Interviewer: A phenylalanine sits in a loop of the target, just after two glycines. What protein is this, and what faces it?

Designer: It is a DUF7662 domain-containing protein from Alphaproteobacteria, possibly just one domain of it, and the binder is an antibody Fv. Every structure and every change in binding here is a prediction rather than a measurement.

Interviewer: The target sequence is: MSKYDPLRRFLRRRGTKDVLLTFNEIERIIGGFLPKAAEAPGWWSNTQSPERNRIQSAAWLDAGYHAEPCKERERIRFRQNIDPK

The starting design is: VH: QVQLVQSGAEVKKPGASVKLSCKASGYNVNEYAMHWVRQAPGQSLEWLGWIIFRYDETQYSQKFQDRVTITRDTSARTSYMELSSLRSGDTAVYFCARSNGFGGGGTLPYWGKGTLVTVSS VL: DIQMTQSPDSLAVSLGERATINCKSSQSLLLESLGLNMLAWYQQKPGQPPKVLIYWADDRVSGVPDRFSASGSGTDFTLTISSLQAADVAVYYCHQTSSKTYTFGQGTKVEIK

Here is the predicted structure of the unmutated complex.
């Protein structure tokens, strides 16, 4: 079970098309601190890389969401995958 | 895997102080708060305080704030808890525990084995 | 500090029967922005540190048997063991995580009748 599994559980519980969370709210959900790397938009990528195991993206992808960093700092929008293939 | 290794048992006289240690491994100590919790024989859990290694920030229980000091050495991945002005009621097992939360906002999923402190004349 | 009160202090239940433990907080544990109740349940067996069973008042930790369930919101919370087994003999604690300081309930000892 990864550090980010509570985020997966939270998103599944919420189940709405659009979930907006601040970094502070995400930290309350996961029960831990986001790494400094999370400040970079690329850390929130929805693409799994063969050379990098992104345990954080597995959490929101497994819940059926894509992450989108907002224009405002330290805020992430999670959008439900309406047309998964 | 997360491990919290605590220092050995202590026997102290009333009025003395004790300083206990808790060495963490298997995770980045800056990612989670470290808590100290005690339990007297046959009694309830009592929370003493937490420390955030990243900021060297502490919070203490109101009951203990005048006698407890929690510190850390980040390079040694170790937290210390010192309890002063000991009395017989301080006889307890003292645990360290790692939170799942910034500022201590999460649960305590990982615990050390505890250190018995006995205060007797 | 938020006060946490459990009832009963001890409980004797026959094997296979339901055990129910209540927990009440002096202040609401609901984090309204997220819709989460910041309360956890722990099991402690003799000579061992506590083990977390449930967080967010009702979310079972992975690997915890489904006979453990919990509910509640705001200030009133309940832990239920639907069919008590010998391995469930322990002291159970509620624990609030909604404020800067942490508070445990006084514990409920569960025994087999």

How do they meet?

Designer: Numbering runs sequentially along each chain, not by an antibody scheme, and binder residues are marked VH or VL. That phenylalanine, the target's F33, lies against VH I52, R54 and F102. VL L34, L36 and W56 cover a helical patch around the target's F10 and I29. VL D58 and D59 form salt bridges with the target's R13, and the latter with R9 too.

Interviewer: In the first step, do VH R54K and VL L31K damage the interface?

Designer: Yes, predicted binding suffers. VH R54 rests on the target's F33, whereas lysine finds no steady contact. In CDR-L1, the leucine against the target's R28 becomes a positive charge beside another, which probably repels. VL W56 also loses its packing on the target's R13. Either replacement could be responsible.

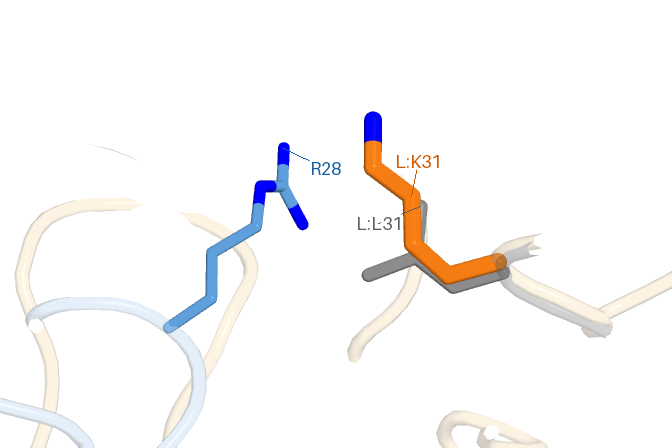
VL L31K beside the target's R28, with the old side chain in gray, the new one in orange and target residues in blue. Only one of the repeated predictions is pictured each time, with dashes for its possible hydrogen bonds; a bond that most other predictions lack is treated as absent in the text.

Interviewer: If the best design so far acquires VH N100Y with VL L31E, W56V and D58Y, which way does binding move?

Designer: Sharply downward, by prediction, and no reliable pose emerges. VH N100 only grazes the target's I30 and G31, but the other three have clear jobs. VL L31 leans on the target's R28, VL W56 spans its P6, R9, F10, R13 and I29, and VL D58 pairs with its R13. Losing a broad ring and a salt bridge together is a plausible cause.

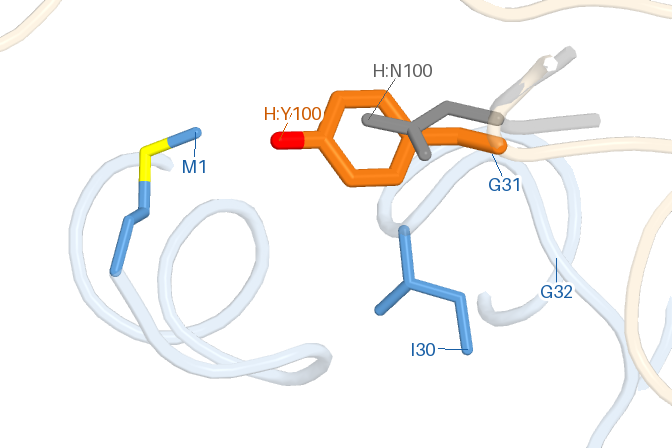
VH N100Y with the target's M1, I30, G31 and G32.

Interviewer: Do VL L31P and S33E make a better or a worse binder?

Designer: A much worse one, the prediction says. Proline hardly reaches the target's R28, which VL L34 now packs against, and VH F102 comes off the target's F33. The glutamate, like the serine, only skims the target's R14 and E25. Proline may distort CDR-L1, or the new acid may sit badly near that E25.

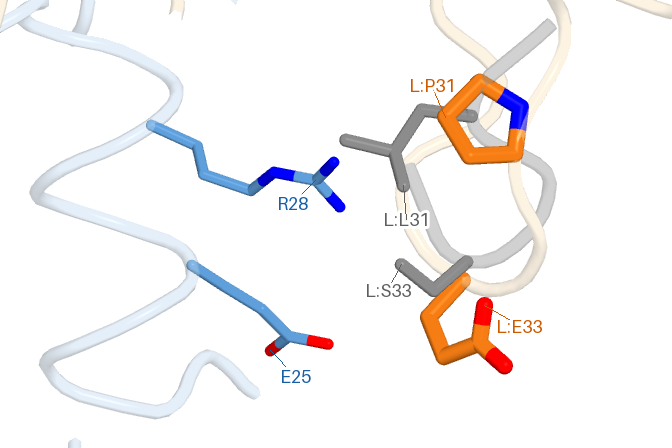
VL S33E and L31P with the target's E25 and R28.

Interviewer: Does the variant with VH N100K and G105I plus VL W56Y and V61D represent an improvement?

Designer: No, a large predicted regression, without a trustworthy pose. The two CDR-H3 positions start with only faint contacts, and VL V61 has no steady one. Tyrosine is smaller and more polar than VL W56 and may cover the target's F10 patch less well, but four simultaneous replacements leave the cause open.

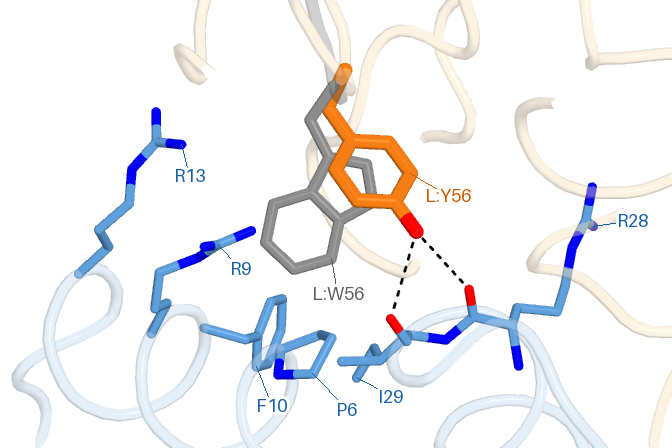
VL W56Y with the target's P6, R9, F10, R13, R28 and I29.

Interviewer: How would VL L31V and W56M change engagement with the target?

Designer: They are expected to weaken it. Valine still lies against the target's R28, and VL S33 gains a hydrogen bond to its E25. Methionine, however, keeps only the target's I29 from the tryptophan's wide footprint. I infer that a flexible hydrophobic chain is a poor substitute for a flat ring here.

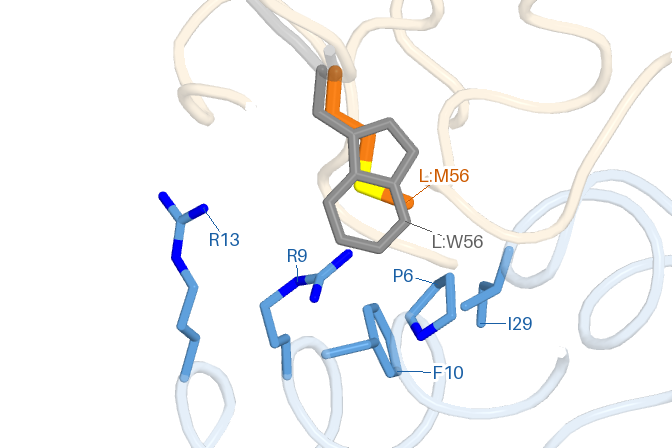
VL W56M with the target's P6, R9, F10, R13 and I29.

Interviewer: Judge VH N30D and G105L with VL S62Y and S98M: does binding drop?

Designer: No, predicted binding holds about steady. The leucine in CDR-H3 packs against the target's R28 and G31, where glycine only brushed R28. The other three new side chains lightly touch the target's F33, M1 and R28, respectively. The extra packing brings no evident net gain, so these replacements are not kept.

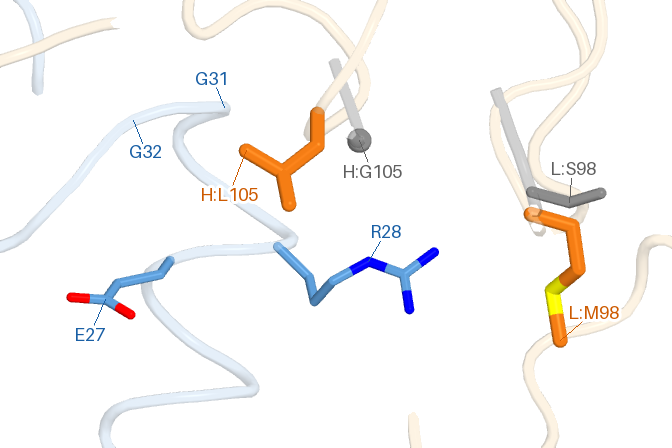
VH G105L and VL S98M with the target's E27, R28, G31 and G32.

Interviewer: Can you tell me whether VH E31P and VL L34R harm the interface?

Designer: Yes, binding likely suffers badly, and the complex cannot be placed with confidence. VL L34 nestles against the target's F10, E25 and I29, with a backbone hydrogen bond to its R14. Arginine would bring charge into a largely greasy spot flanked by arginines. Proline could also disturb CDR-H1, near the target's K3 and G32.

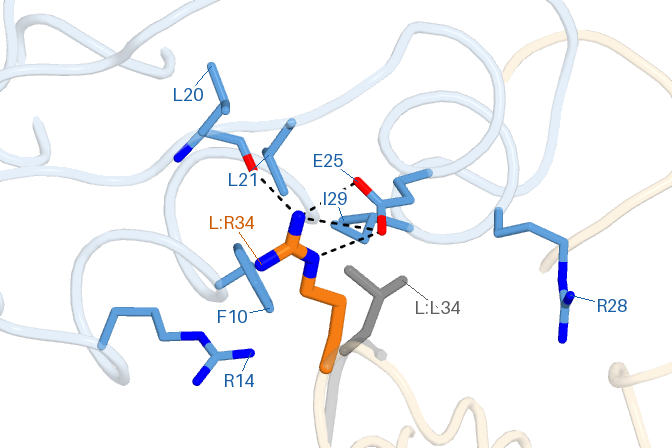
VL L34R with the target's F10, R14, L20, L21, E25, R28 and I29.

Interviewer: Suppose the best design so far takes on VH N100S and F102E. Where does binding go?

Designer: Upward, by prediction, and this becomes the best design so far. Position 102 of VH trades the target's F33 for packing on its M1, while the serine stays in light contact around its G31. Hydrogen bonds appear elsewhere: VH R54 to the backbone of the target's L34, VH S99 to the backbone of its G31, and a backbone bond between VL T97 and its R28. The pair may let the loops settle differently, though neither replacement can claim that alone.

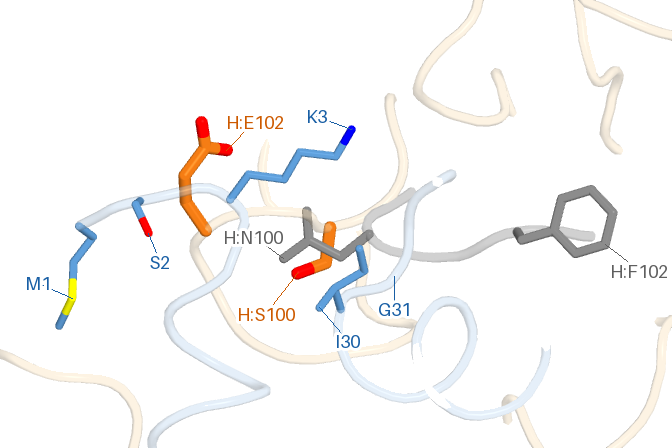
VH F102E and N100S with the target's M1, S2, K3, I30 and G31, the old binder laid onto the new pose.

Interviewer: Is the binder better or worse with VH S99A and G104N plus VL L31A and G35K?

Designer: Far worse, as modelled. Alanine lacks the hydroxyl that VH S99 offers to the target's G31, and the new bonds from VH R54 and VL T97 vanish too. VH N104 has no steady contact, VL A31 scarcely reaches the target's R28, and VL K35 grazes its R14. Losing those hydrogen bonds probably contributes.

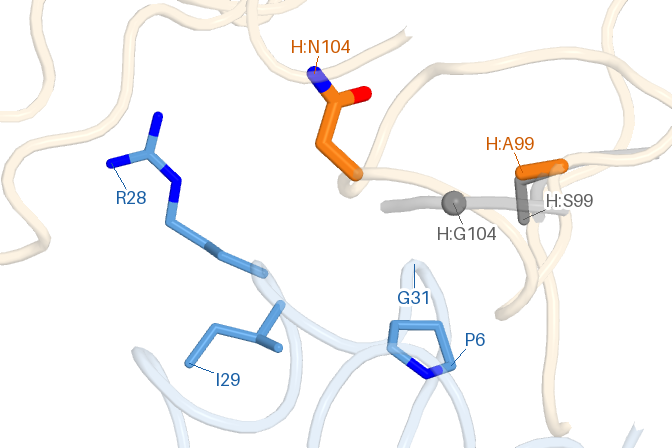
VH S99A and G104N with the target's P6, R28, I29 and G31.

Interviewer: Is VH E31S with VL L31K, S33N and L34I an improvement?

Designer: No, a predicted regression. In the best design so far, VH E31 forms a salt bridge with the target's K3, and serine reduces that to a hydrogen bond. VL K31 again puts like charge by the target's R28. The isoleucine keeps the leucine's contacts and the asparagine remains marginal, so the charge changes are the likelier culprits.

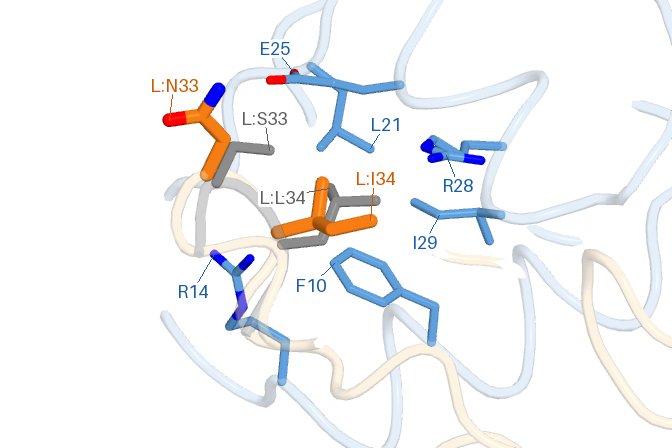
VL L34I and S33N with the target's F10, R14, L21, E25, R28 and I29.

Interviewer: What do VH I52V and G104M with VL L31W and L36W do to engagement?

Designer: They weaken it greatly in the prediction, leaving no dependable pose. The VL leucines lie against the target's R28 and F10, and two tryptophans may be too bulky there. Valine also shortens a side chain that meets the target's F33, and methionine adds bulk near its P6. These effects cannot be separated.

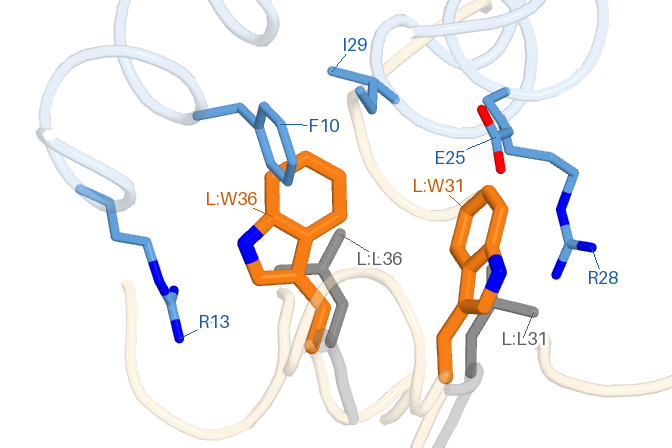
VL L36W and L31W with the target's F10, R13, E25, R28 and I29, the variant laid onto the earlier design's pose.

Interviewer: Consider VH E31D and G101T: does binding fall?

Designer: Yes, computed binding falls. Aspartate keeps the salt bridge to the target's K3 and the backbone bond to its F33, and adds packing on K3. VL Y55 also gains packing on the target's R9. Threonine, though, loses the glycine's light contacts with the target's Y4, I30 and G31. I suspect CDR-H3 has little room there for a branched side chain.

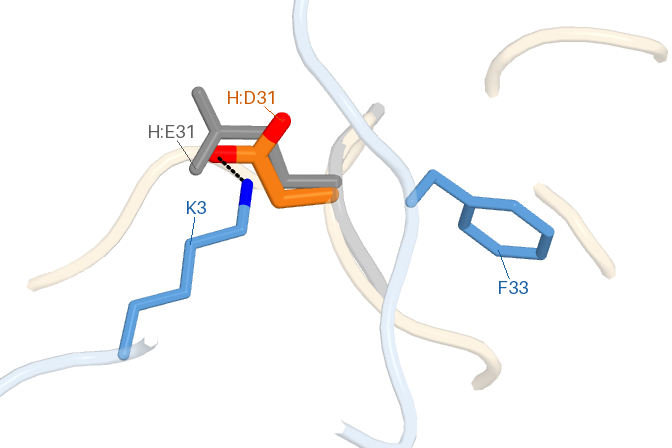
VH E31D with the target's K3 and F33.

Interviewer: Would VL L31Q and R60W hurt the interface?

Designer: Yes, binding is predicted to suffer. Glutamine still packs on the target's R28. VL R60 has no steady contact in the best design so far, and tryptophan merely brushes the target's R9. The contacts do not explain this decline.

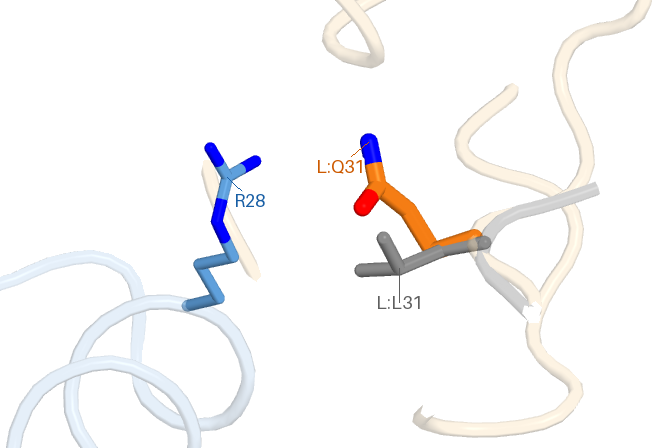
VL L31Q with the target's R28.

Interviewer: With VH E31D and Y55K plus VL M38F and S98Y, which direction does binding take?

Designer: Most likely upward, and this is now the best design so far. VL F38 packs on the target's R28, which methionine hardly touched, and an aromatic face suits arginine's flat charged group. VL Y98 retains the backbone bond to that arginine. VH D31 again adds packing to the salt bridge with the target's K3, and VH A33 gains contact with its F33. Position 55 of VH has no steady contact either way. The credit belongs to the set, since the aspartate also appears in a losing variant.

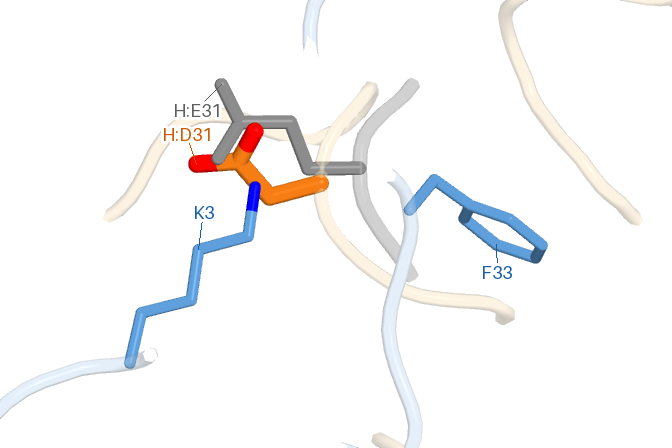
VH E31D with the target's K3 and F33.

Interviewer: Do VH Y32L and VL L34A give a better binder or a worse one?

Designer: A worse one, by prediction. VH Y32 lies against the target's K3 and G32, while leucine only skims its G31 to F33. Alanine keeps the target's F10 and the backbone bond to its R14 but no longer reaches its E25 or I29. VL D59 also loses its salt bridge to the target's R9. Both smaller side chains seem to leave useful surface uncovered.

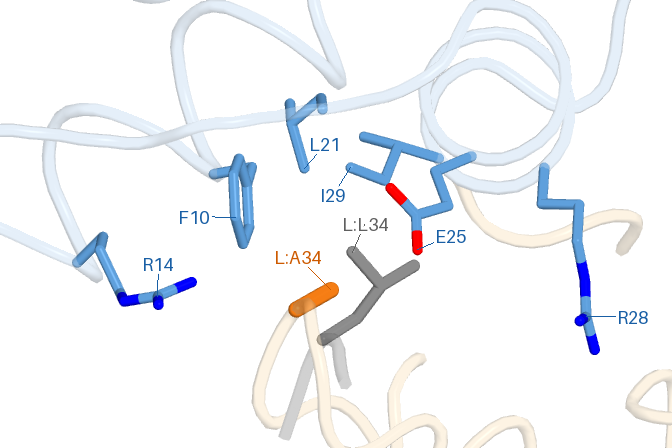
VL L34A with the target's F10, R14, L21, E25, R28 and I29.

Interviewer: Which design comes out best overall?

Designer: The one carrying VH E31D, Y55K, N100S and F102E with VL M38F and S98Y. Its predicted binding is far better than the start's, and its modelled interface is confident.

Its sequence is: VH: QVQLVQSGAEVKKPGASVKLSCKASGYNVNDYAMHWVRQAPGQSLEWLGWIIFRKDETQYSQKFQDRVTITRDTSARTSYMELSSLRSGDTAVYFCARSSGEGGGGTLPYWGKGTLVTVSS VL: DIQMTQSPDSLAVSLGERATINCKSSQSLLLESLGLNFLAWYQQKPGQPPKVLIYWADDRVSGVPDRFSASGSGTDFTLTISSLQAADVAVYYCHQTYSKTYTFGQGTKVEIK

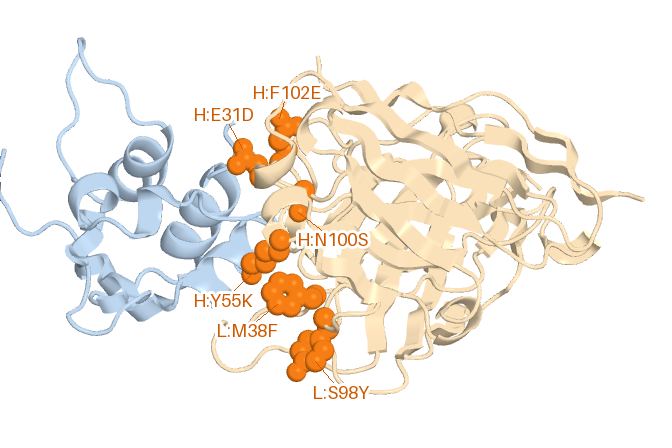
The whole final complex, with the target in pale blue, the binder in pale orange and side chains that differ from the start as orange spheres.

Interviewer: What does this target want from a binder?

Designer: The predictions favor hydrophobic cover for the patch around the target's F10 and I29, from VL W56, L34 and L36, with acidic VL D58 and D59 meeting its R13 and R9. Around the target's R28, they favor VL L31, the ring of VL F38 and backbone bonds from CDR-L3. The target's K3 suits an acid at VH 31 beside the ring of VH Y32. Its F33 is covered by VH A33 and I52, while VH S99 and R54 hydrogen bond to that loop's backbone.

Every replacement comes in company, so the warnings are inferences. The predictions lean against positive charge at VL 31 or 34, shrinking VL W56 or L34, proline in the first CDR of either chain, and added bulk at VH G101, VH G104 or VL L36.